# Antibody Fv design against ComN

The target was the post-transcriptional regulator ComN from *Bacillus subtilis*.

Target sequence: MEKHPADLYKDHVRPFLYSKLEEFKILGYDDVELESLWSYLTDKKWKKKTELSIYELASDILSVKIGEFMNYATVESFKTSNWLGSEEGQEALEELLR

Starting Fv: VH: EVQLVQSGAEVKKPGESLKISCKGSGYTFTDYSIGWVRQMPGKGLEWMGDINPGDSIAYYSEKFKVQVTISADKSISTAYLQWSSLKASDTAMYYCARINYRSYNSLDYWGQGTLVTVSS VL: DIVMTQTPLSLSVTPGQPASISCRSSQSLSILGGMTFLHWYLQKPGQSPQLLIYEVSNRFEGVPDRFSGSGSGTDFTLKISRVEAEDVGVYYCMQSLQLPYTFGQGTKVEIK

This is the structural model for those sequences.
């Protein structure tokens, strides 16, 4: 697993991460795990970030939209299953990403 | 039942190495980060840094970054603070404390402190 | 670094009387969504610090209700409604919004 510069601050921003997860619960998404949210942030929102401030990290966490996160989480679920290696999995992934 | 028990007082000379410990019990050690706080004689409290014992990632305040090493051994629920070469100015009380993210990263339980005395 | 400034630095109180301690931060400790990263600790003589109040106003378990906290932004207050002999010690405010975490200078409370 590749490390991200933000990993140094993961525990320091944990209150903000849990605040976002509670927001997701209120919106009806109570199965979201902290690690999935963190992966979204590091893979998508902070892909190019190399210098980080706690204020920027907190702002970015609090601004995550459920729809964008769920699109990411769905795609990652398909990428990590054995099913993704099949033609059927590749076709479903292409259709989901449209 | 949550307890943080620190190693005993130390009397050292300048240039000597030292490793002090903080053992957690009564909770799942890897669920909480451990912070280190310095209190110089007659002075207030200073944040030195912290560690997540689950992944061993440590943060250091700039003042202490090159002076100490923070580490943990999760198999024995213990965090460490370590100097390779002590100075007389390192004479202080050192506390470990548990960081609780559910209480906004407040320090909910503290060790009893380890007094380190460095004199020639 | 966020500077935390406490006033007064020393306070002598008649038993049974109220006490009030002020803490000011050099930057706001509040963030959008209402979270405020300000905490209070008491260090009794010869002891390690102990958590009294977290996030401005929440009493930690076992802390008597004569302790209360208030404030927002950059200005915070700890109040003791009726000071008792066991309340003697040094009180510290602390912020946990920005690294490094920082403490106020401490306020020594004594009984006169």
């Amino acid at each position: 697993m590749e490390k991200h510069p933000a990993d140094l601050y993961k525990d320091h921003v944990r209150p903000f991460l849990y605040s976002k997860l509670e927001e997701f619960k209120i919106l009806g998404y109570d199965d979201v795990e902290l690690e999935s949210l963190w992966s979204y942030l590091t893979d998508k929102k902070w892909k190019k970030k190399t210098e980080l401030s706690i204020y920027e990290l907190a702002s970015d966490i609090l601004s995550v939209k459920i729809g964008e996160f769920m699109n990411y989480a769905t795609v990652e679920s398909f990428k990590t299953s054995n099913w993704l290696g099949s033609e059927e999995g590749q076709e479903a992934l292409e259709e989901l990403l449209r | 039942e949550v307890q943080l028990v620190q190693s005993g007082a130390e009397v050292k000379k300048p240039g000597e190495s030292l490793k002090i410990s903080c053992k957690g019990s009564g909770y799942t050690f890897t669920d909480y980060s451990i912070g280190w706080v310095r209190q110089m004689p007659g002075k207030g409290l200073e944040w030195m840094g912290d560690i997540n014992p689950g992944d061993s990632i440590a943060y250091y305040s700039e003042k202490f970054k090159v002076q100490v090493t923070i580490s943990a051994d999760k198999s024995i629920s213990t965090a460490y603070l370590q100097w390779s070469s002590l100075k007389a100015s390192d004479t202080a009380m050192y506390y470990c404390a548990r960081i609780n993210y559910r209480s906004y990263n407040s320090l909910d339980y503290w060790g009893q402190g380890t007094l380190v005395t460095v004199s020639s | 670094d966020i500077v935390m400034t406490q006033t007064p630095l020393s306070l002598s109180v008649t038993p049974g009387q109220p006490a009030s301690i002020s803490c000011r931060s050099s930057q706001s400790l509040s963030i959008l969504g209402g979270m405020t990263f300000l905490h209070w600790y008491l260090q009794k003589p010869g002891q390690s610090p102990q958590l009294l109040i977290y996030e401005v106003s929440n009493r930690f378990e076992g802390v008597p209700d004569r302790f209360s906290g208030s404030g927002s932004g950059t200005d915070f207050t700890l109040k003791i409604s009726r000071v008792e002999a066991e309340d003697v010690g040094v009180y510290y405010c602390m912020q946990s919004l920005q690294l490094p975490y920082t403490f106020g200078q401490g306020t020594k409370v004594e009984i006169k």

All structures and effects on binding described here came from computation, and none was measured in an experiment.

## The heavy chain along target D11 to Y18

The first mutant carried H:Y101P in CDR-H3, and its predicted binding was improved. (H: and L: mark the heavy and light chains, each numbered sequentially; unprefixed residues are the target's.) The tyrosine had rested against R14, P15 and Y18, and the proline reached the same residues, so the contacts alone did not explain the gain. Proline may have stiffened the loop or fitted this helical surface with less bulk. The replacement was kept.

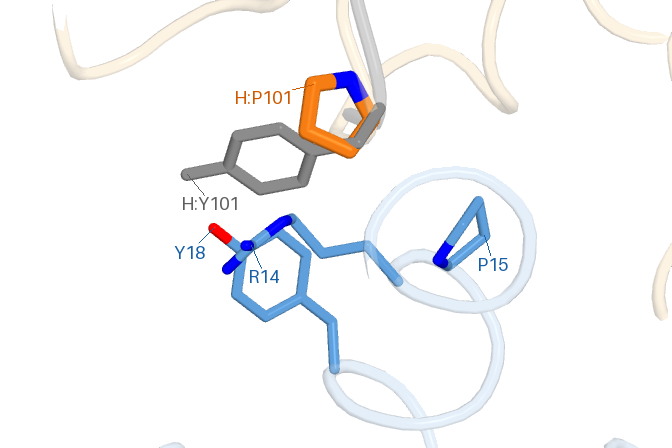
H:Y101P beside target R14, P15 and Y18, with the old side chain in gray, the new one in orange and target residues in blue. The close-ups each come from a single predicted structure, whose polar contacts are dashed; only those that persist from model to model count as bonds in the text.

With H:D50Y in CDR-H2, the Fv was predicted to bind more weakly than the best design so far. The aspartate had hydrogen-bonded to the target histidine H12, whereas the tyrosine lay against D11. H:Y59 also lost H12, and H:I57 lost L8. New hydrogen bonds from H:S33 to D11 and from the H:D31 backbone to R14 apparently could not compensate, suggesting that the histidine preferred a small acidic partner. H:D50 stayed.

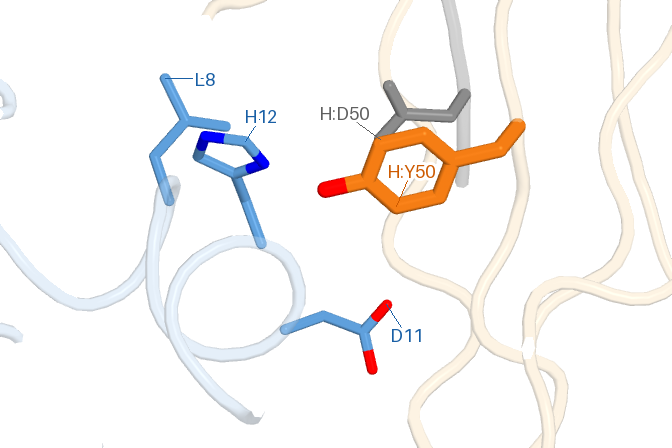
H:D50Y with target L8, D11 and H12.

## The surface around target P15 and F16

Combining H:Y104L in CDR-H3 with L:I31F in CDR-L1 improved predicted binding. H:Y104 had only grazed P15, while the leucine settled against it. L:I31 had touched F16 and Y55, and the phenylalanine extended this to A58, S59 and L62. Both changes plausibly buried more nonpolar surface, though their contributions could not be separated. Both were carried forward.

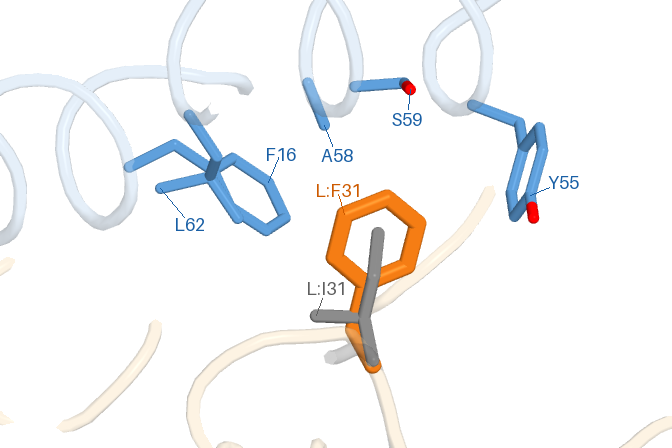
L:I31F among target F16, Y55, A58, S59 and L62.

## The loops facing target H12, Y18 and L62

H:Y59N in CDR-H2, H:R102Q in CDR-H3 and L:Y101H in CDR-L3 were tried together, and predicted binding was greatly reduced. Beforehand, H:Y59 had leaned on H12, H:R102 had lain against Y18, and L:Y101 had just brushed H12. The mutant could not be placed reliably on the target, so its contacts were unknown. Shorter polar side chains may have left these target rings poorly covered, but no single replacement could be blamed, and none was kept.

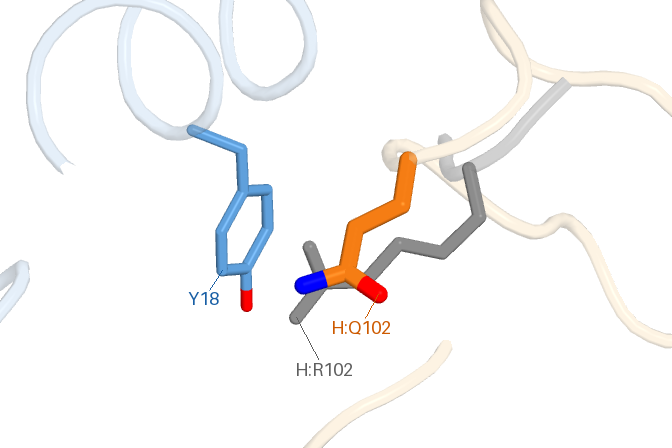
H:R102Q next to target Y18.

The CDR-H3 pair H:N100H and H:P101F left predicted binding essentially unchanged. Neither side chain at H:100 touched the target consistently. The phenylalanine retained R14 and Y18 but exchanged P15 for D11. Around it, H:S33 gained a hydrogen bond to D11, H:N105 moved its hydrogen bond from the backbone of H12 to that of D11, and H:D55 no longer sat near the like charge of D11. L:M35, however, lost L62. Gains and losses seemed to cancel, and the pair was not adopted.

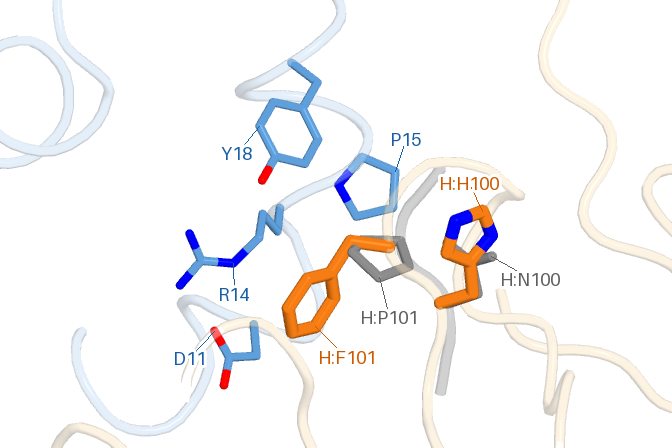
H:P101F and H:N100H with target D11, R14, P15 and Y18.

A mutant with H:P101W, H:L104D and the CDR-L1 replacement L:L32P was predicted to bind far more weakly. The tryptophan met D11, R14 and Y18, but the aspartate kept little of the leucine's contact with P15, a nonpolar ring that offers a charge no partner. L:32 remained at the fringe of L62, while nearby L:M35 shifted from S19 and L62 to P15, and H:Y59 lost H12. The added charge, the bulky indole or a proline-distorted CDR-L1 could each have contributed. The mutant was discarded.

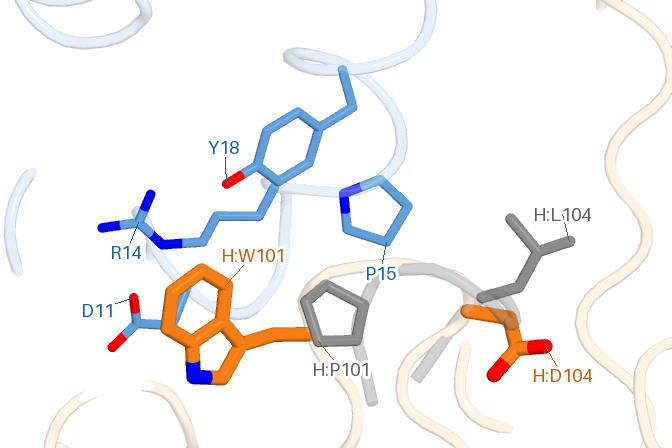
H:P101W and H:L104D near target D11, R14, P15 and Y18.

On its own, H:Y59M reduced predicted binding. The methionine kept the tyrosine's contact with H12 and added L8 and Y9, while L:L99 lost I54. Wider reach therefore did not help, perhaps because a flat, rigid ring suited the histidine better than a flexible chain. The tyrosine was retained.

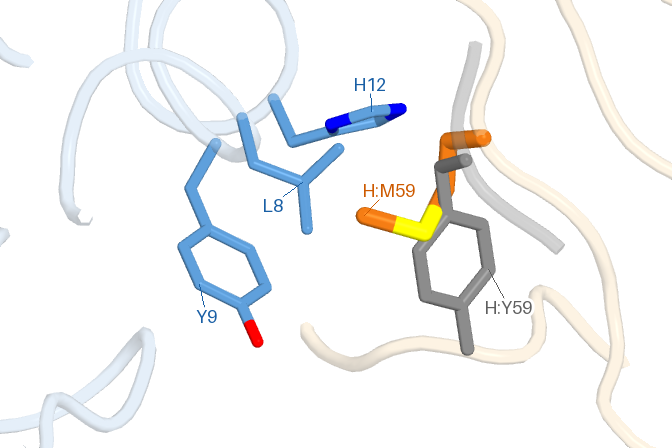
H:Y59M with target L8, Y9 and H12.

Predicted binding was about the same when H:P101F was made alone. The ring again traded P15 for D11, with the same rearrangement of hydrogen bonds and charge around D11. In the light chain, L:Q27 gained a hydrogen bond to Y55 and L:L99 lost I54. Proline and phenylalanine appeared to be comparable ways of covering this surface, and the best design so far kept proline.

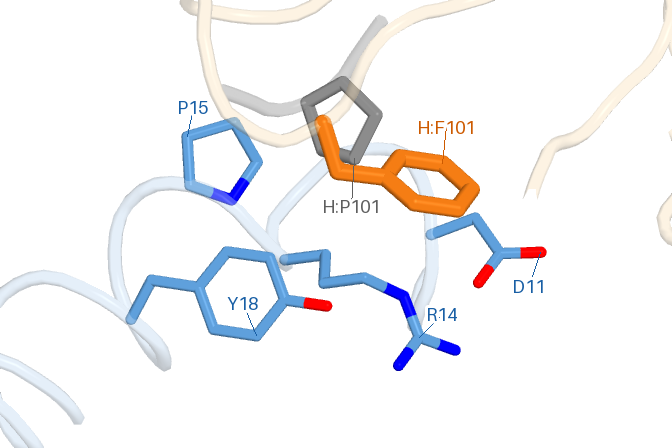
H:P101F beside target D11, R14, P15 and Y18.

The next mutant joined H:N100H and H:P101F with L:L32G, and it was predicted to bind more tightly. Its contacts changed as they had with the heavy-chain pair alone, including the hydrogen bonds from H:S33 and H:N105 to D11. Because that pair had been neutral, the comparison pointed to L:L32G, at least in this background. The contacts gave no reason, since glycine, like leucine, hardly reached L62. Extra backbone freedom may have let CDR-L1 seat the neighboring L:F31 with less strain. This mutant became the best design so far.

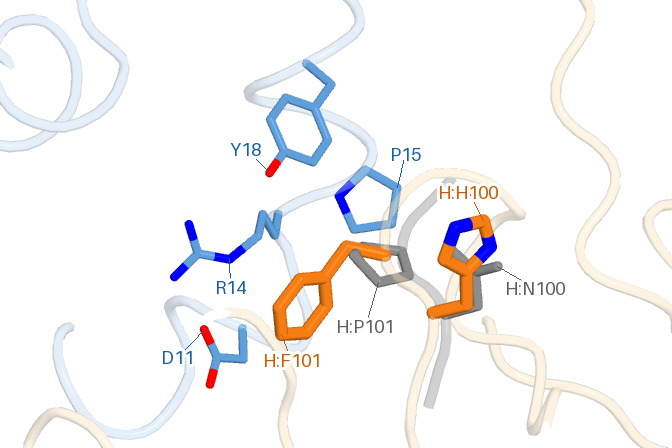
H:P101F and H:N100H alongside target D11, R14, P15 and Y18.

## CDR-L1 between target P15 and Y55

Together, L:Q27F and L:F37L reduced predicted binding. At L:27, a hydrogen bond to Y55 gave way to nonpolar contact with the same residue. At L:37, the smaller leucine held F16 but no longer reached P15, and H:L104 lost P15 too, although L:M35 regained L62. Either the missing hydrogen bond or the uncovered proline could have accounted for the result. Neither replacement was kept.

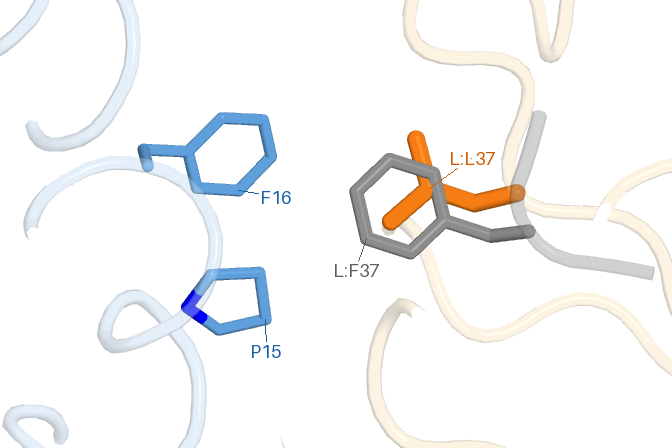
L:F37L with target P15 and F16.

## The heavy-chain loops around target D11

Returning to proline with H:F101P made no appreciable difference to predicted binding. The proline touched R14 and Y18 but not D11. H:S33 lost its hydrogen bond to D11 and H:D55 again approached that like charge, while H:I57 gained E2 and H:N105 bonded to the H12 backbone. The earlier gain thus did not seem to depend on phenylalanine, which nevertheless stayed in the best design so far.

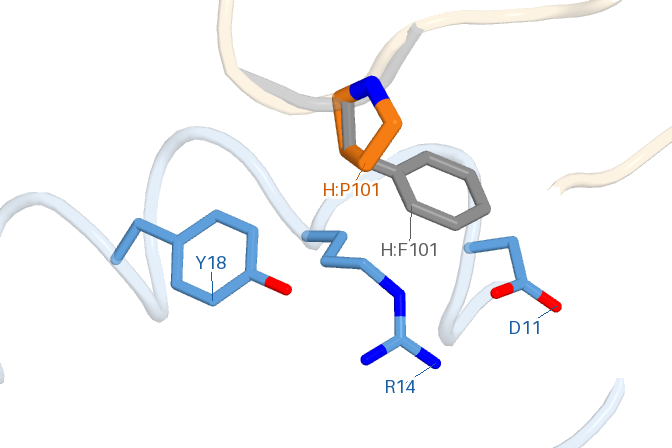
H:F101P near target D11, R14 and Y18.

Predicted binding was sharply reduced by H:I57R in CDR-H2 combined with H:F101Q. The isoleucine had sat against D7 and L8. The arginine kept L8 but stretched toward the target's N-terminus, touching E2 and hydrogen-bonding to the M1 backbone. The glutamine retained only R14, giving up D11 and Y18, and the hydrogen bonds from H:S33 and H:N105 to D11 disappeared. A flexible polar chain was probably a poor substitute for a ring at H:101, though the arginine may have shared the blame. Both were dropped.

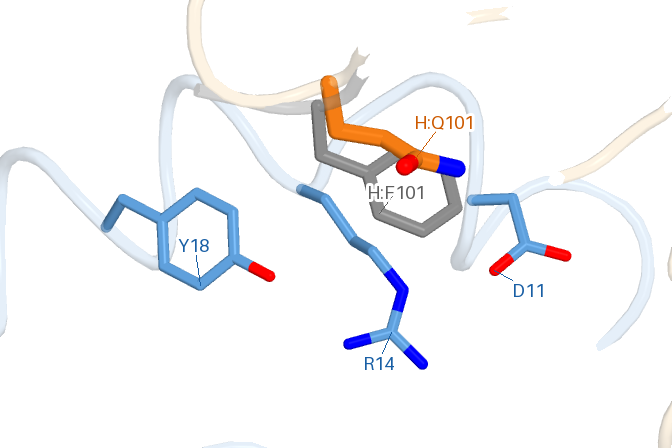
H:F101Q with target D11, R14 and Y18.

## The patch spanning target F16 and Y55

With H:L104P, L:F31L and L:M35L, predicted binding was roughly unchanged. Proline at H:104 preserved the contact with P15. Leucine at L:31 held F16 and Y55 but fell short of A58, S59 and L62, while leucine at L:35 kept F16 and swapped S19 for P15. Elsewhere H:F101 lost Y18, and H:Y59 gained L8 and Y9. The new contacts may have offset the lost ones, and the best design so far stood.

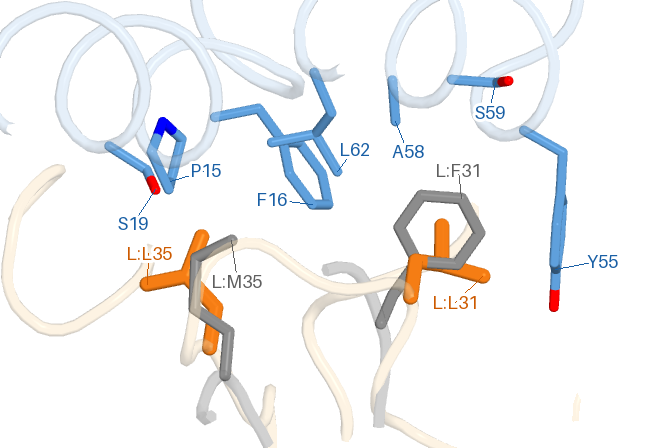
L:F31L and L:M35L among target P15, F16, S19, Y55, A58, S59 and L62.

When L:F31L was paired with H:I57L, the mutant was predicted to bind more weakly. Leucine at H:57 touched D7 and L8 just as isoleucine had, whereas L:31 again gave up A58, S59 and L62. The missing aromatic ring was the more visible cause, but altered branching at H:57 could not be excluded. The pair was set aside.

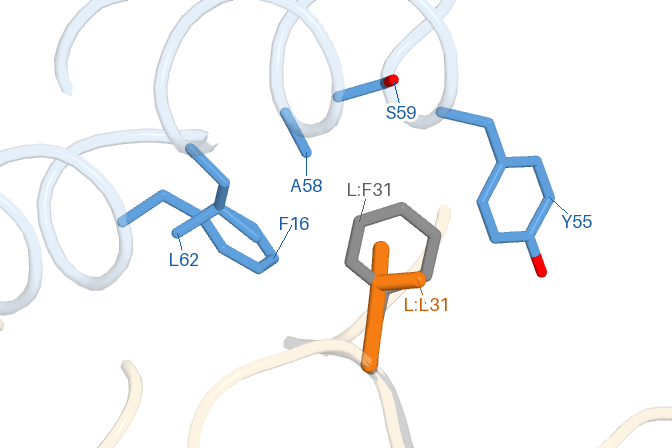
L:F31L with target F16, Y55, A58, S59 and L62.

## The polar center at target D11 and H12

A combination of H:D50Y, L:M35N and the CDR-L3 replacement L:L97W greatly reduced predicted binding. The tyrosine replaced the aspartate's bond to H12 with hydrogen bonds to the backbone of L8 and H12. The tryptophan spread from Y55 onto F16 and I54, and its backbone bonded to H12. Yet the asparagine at L:35 let go of F16 and S19, H:Y59 lost H12, and H:L104 lost P15. The added hydrogen bonds apparently could not make up for losing the aspartate and this nonpolar cover. Nothing was carried forward.

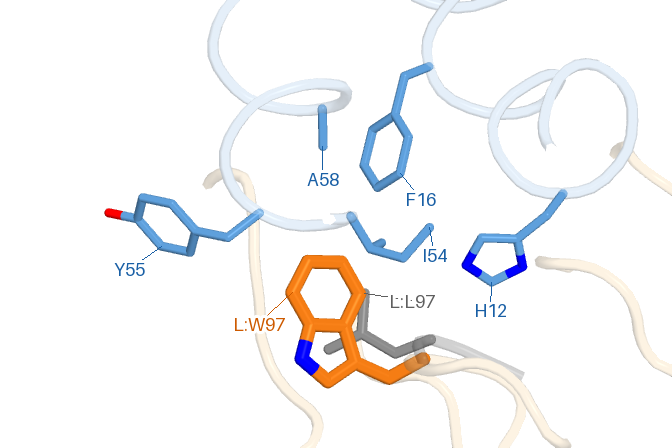
L:L97W among target H12, F16, I54, Y55 and A58.

The mutant carrying H:F101P and H:N105D in CDR-H3 was predicted to bind much more weakly. H:F101 had covered D11, R14 and Y18, and H:N105 had touched P15 and hydrogen-bonded to the D11 backbone. No trustworthy model of the new complex emerged. Since H:F101P alone had been neutral, H:N105D was the likely cause. Aspartate cannot donate a hydrogen bond to a backbone carbonyl as asparagine can, and it would bring a negative charge near D11. The pair was rejected.

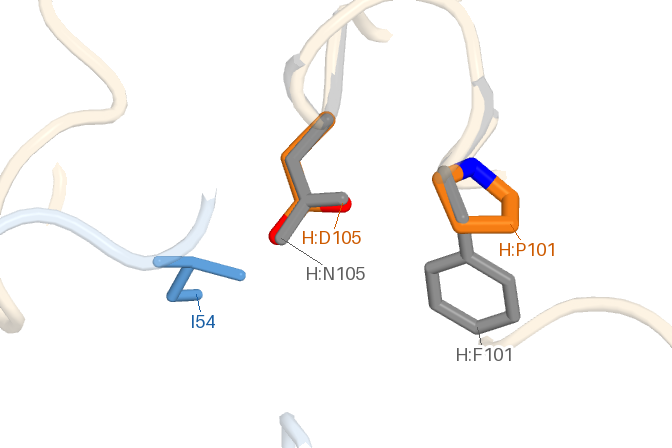
H:F101P and H:N105D with target I54, the earlier binder superimposed on the mutant's pose.

## The whole interface

The best design overall differed from the start by H:N100H, H:Y101F, H:Y104L, L:I31F and L:L32G. It was predicted to bind far more tightly than the starting Fv, and its interface was modelled with confidence.

Final Fv: VH: EVQLVQSGAEVKKPGESLKISCKGSGYTFTDYSIGWVRQMPGKGLEWMGDINPGDSIAYYSEKFKVQVTISADKSISTAYLQWSSLKASDTAMYYCARIHFRSLNSLDYWGQGTLVTVSS VL: DIVMTQTPLSLSVTPGQPASISCRSSQSLSFGGGMTFLHWYLQKPGQSPQLLIYEVSNRFEGVPDRFSGSGSGTDFTLKISRVEAEDVGVYYCMQSLQLPYTFGQGTKVEIK

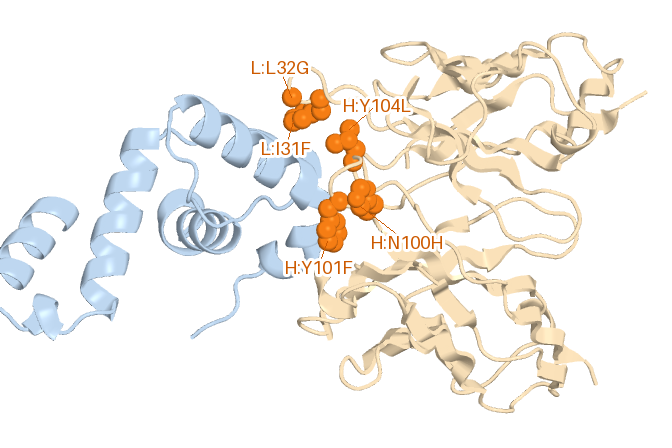
The final complex, with ComN in pale blue, the Fv in pale orange and side chains that differ from the start as orange spheres.

Around target D11 and H12, the predictions favored small polar side chains: H:S33, H:N52 and H:N105 bonding to D11, and H:D50 bonding to H12, with the aromatic H:Y59 alongside. Over R14 and Y18, phenylalanine and proline served about equally at H:101.

Around P15, F16 and the helix bearing Y55, they favored nonpolar cover. H:L104 and L:F37 covered P15, L:M35 lay on F16, and L:L97 and L:L99 met Y55 and I54. Phenylalanine at L:31 bridged from F16 to L62, although leucine was tolerated in one combination. Glycine was favored at L:32 despite making almost no contact.

The predictions argued against tyrosine at H:50, methionine at H:59 and, most likely, aspartate at H:105. Charged or amide side chains at H:101, H:104 and L:35 also looked unfavorable, but were tried only alongside other replacements. Extra contacts did not improve predicted binding when they came at the cost of the H:D50 pairing with H12 or the H:104 contact with P15.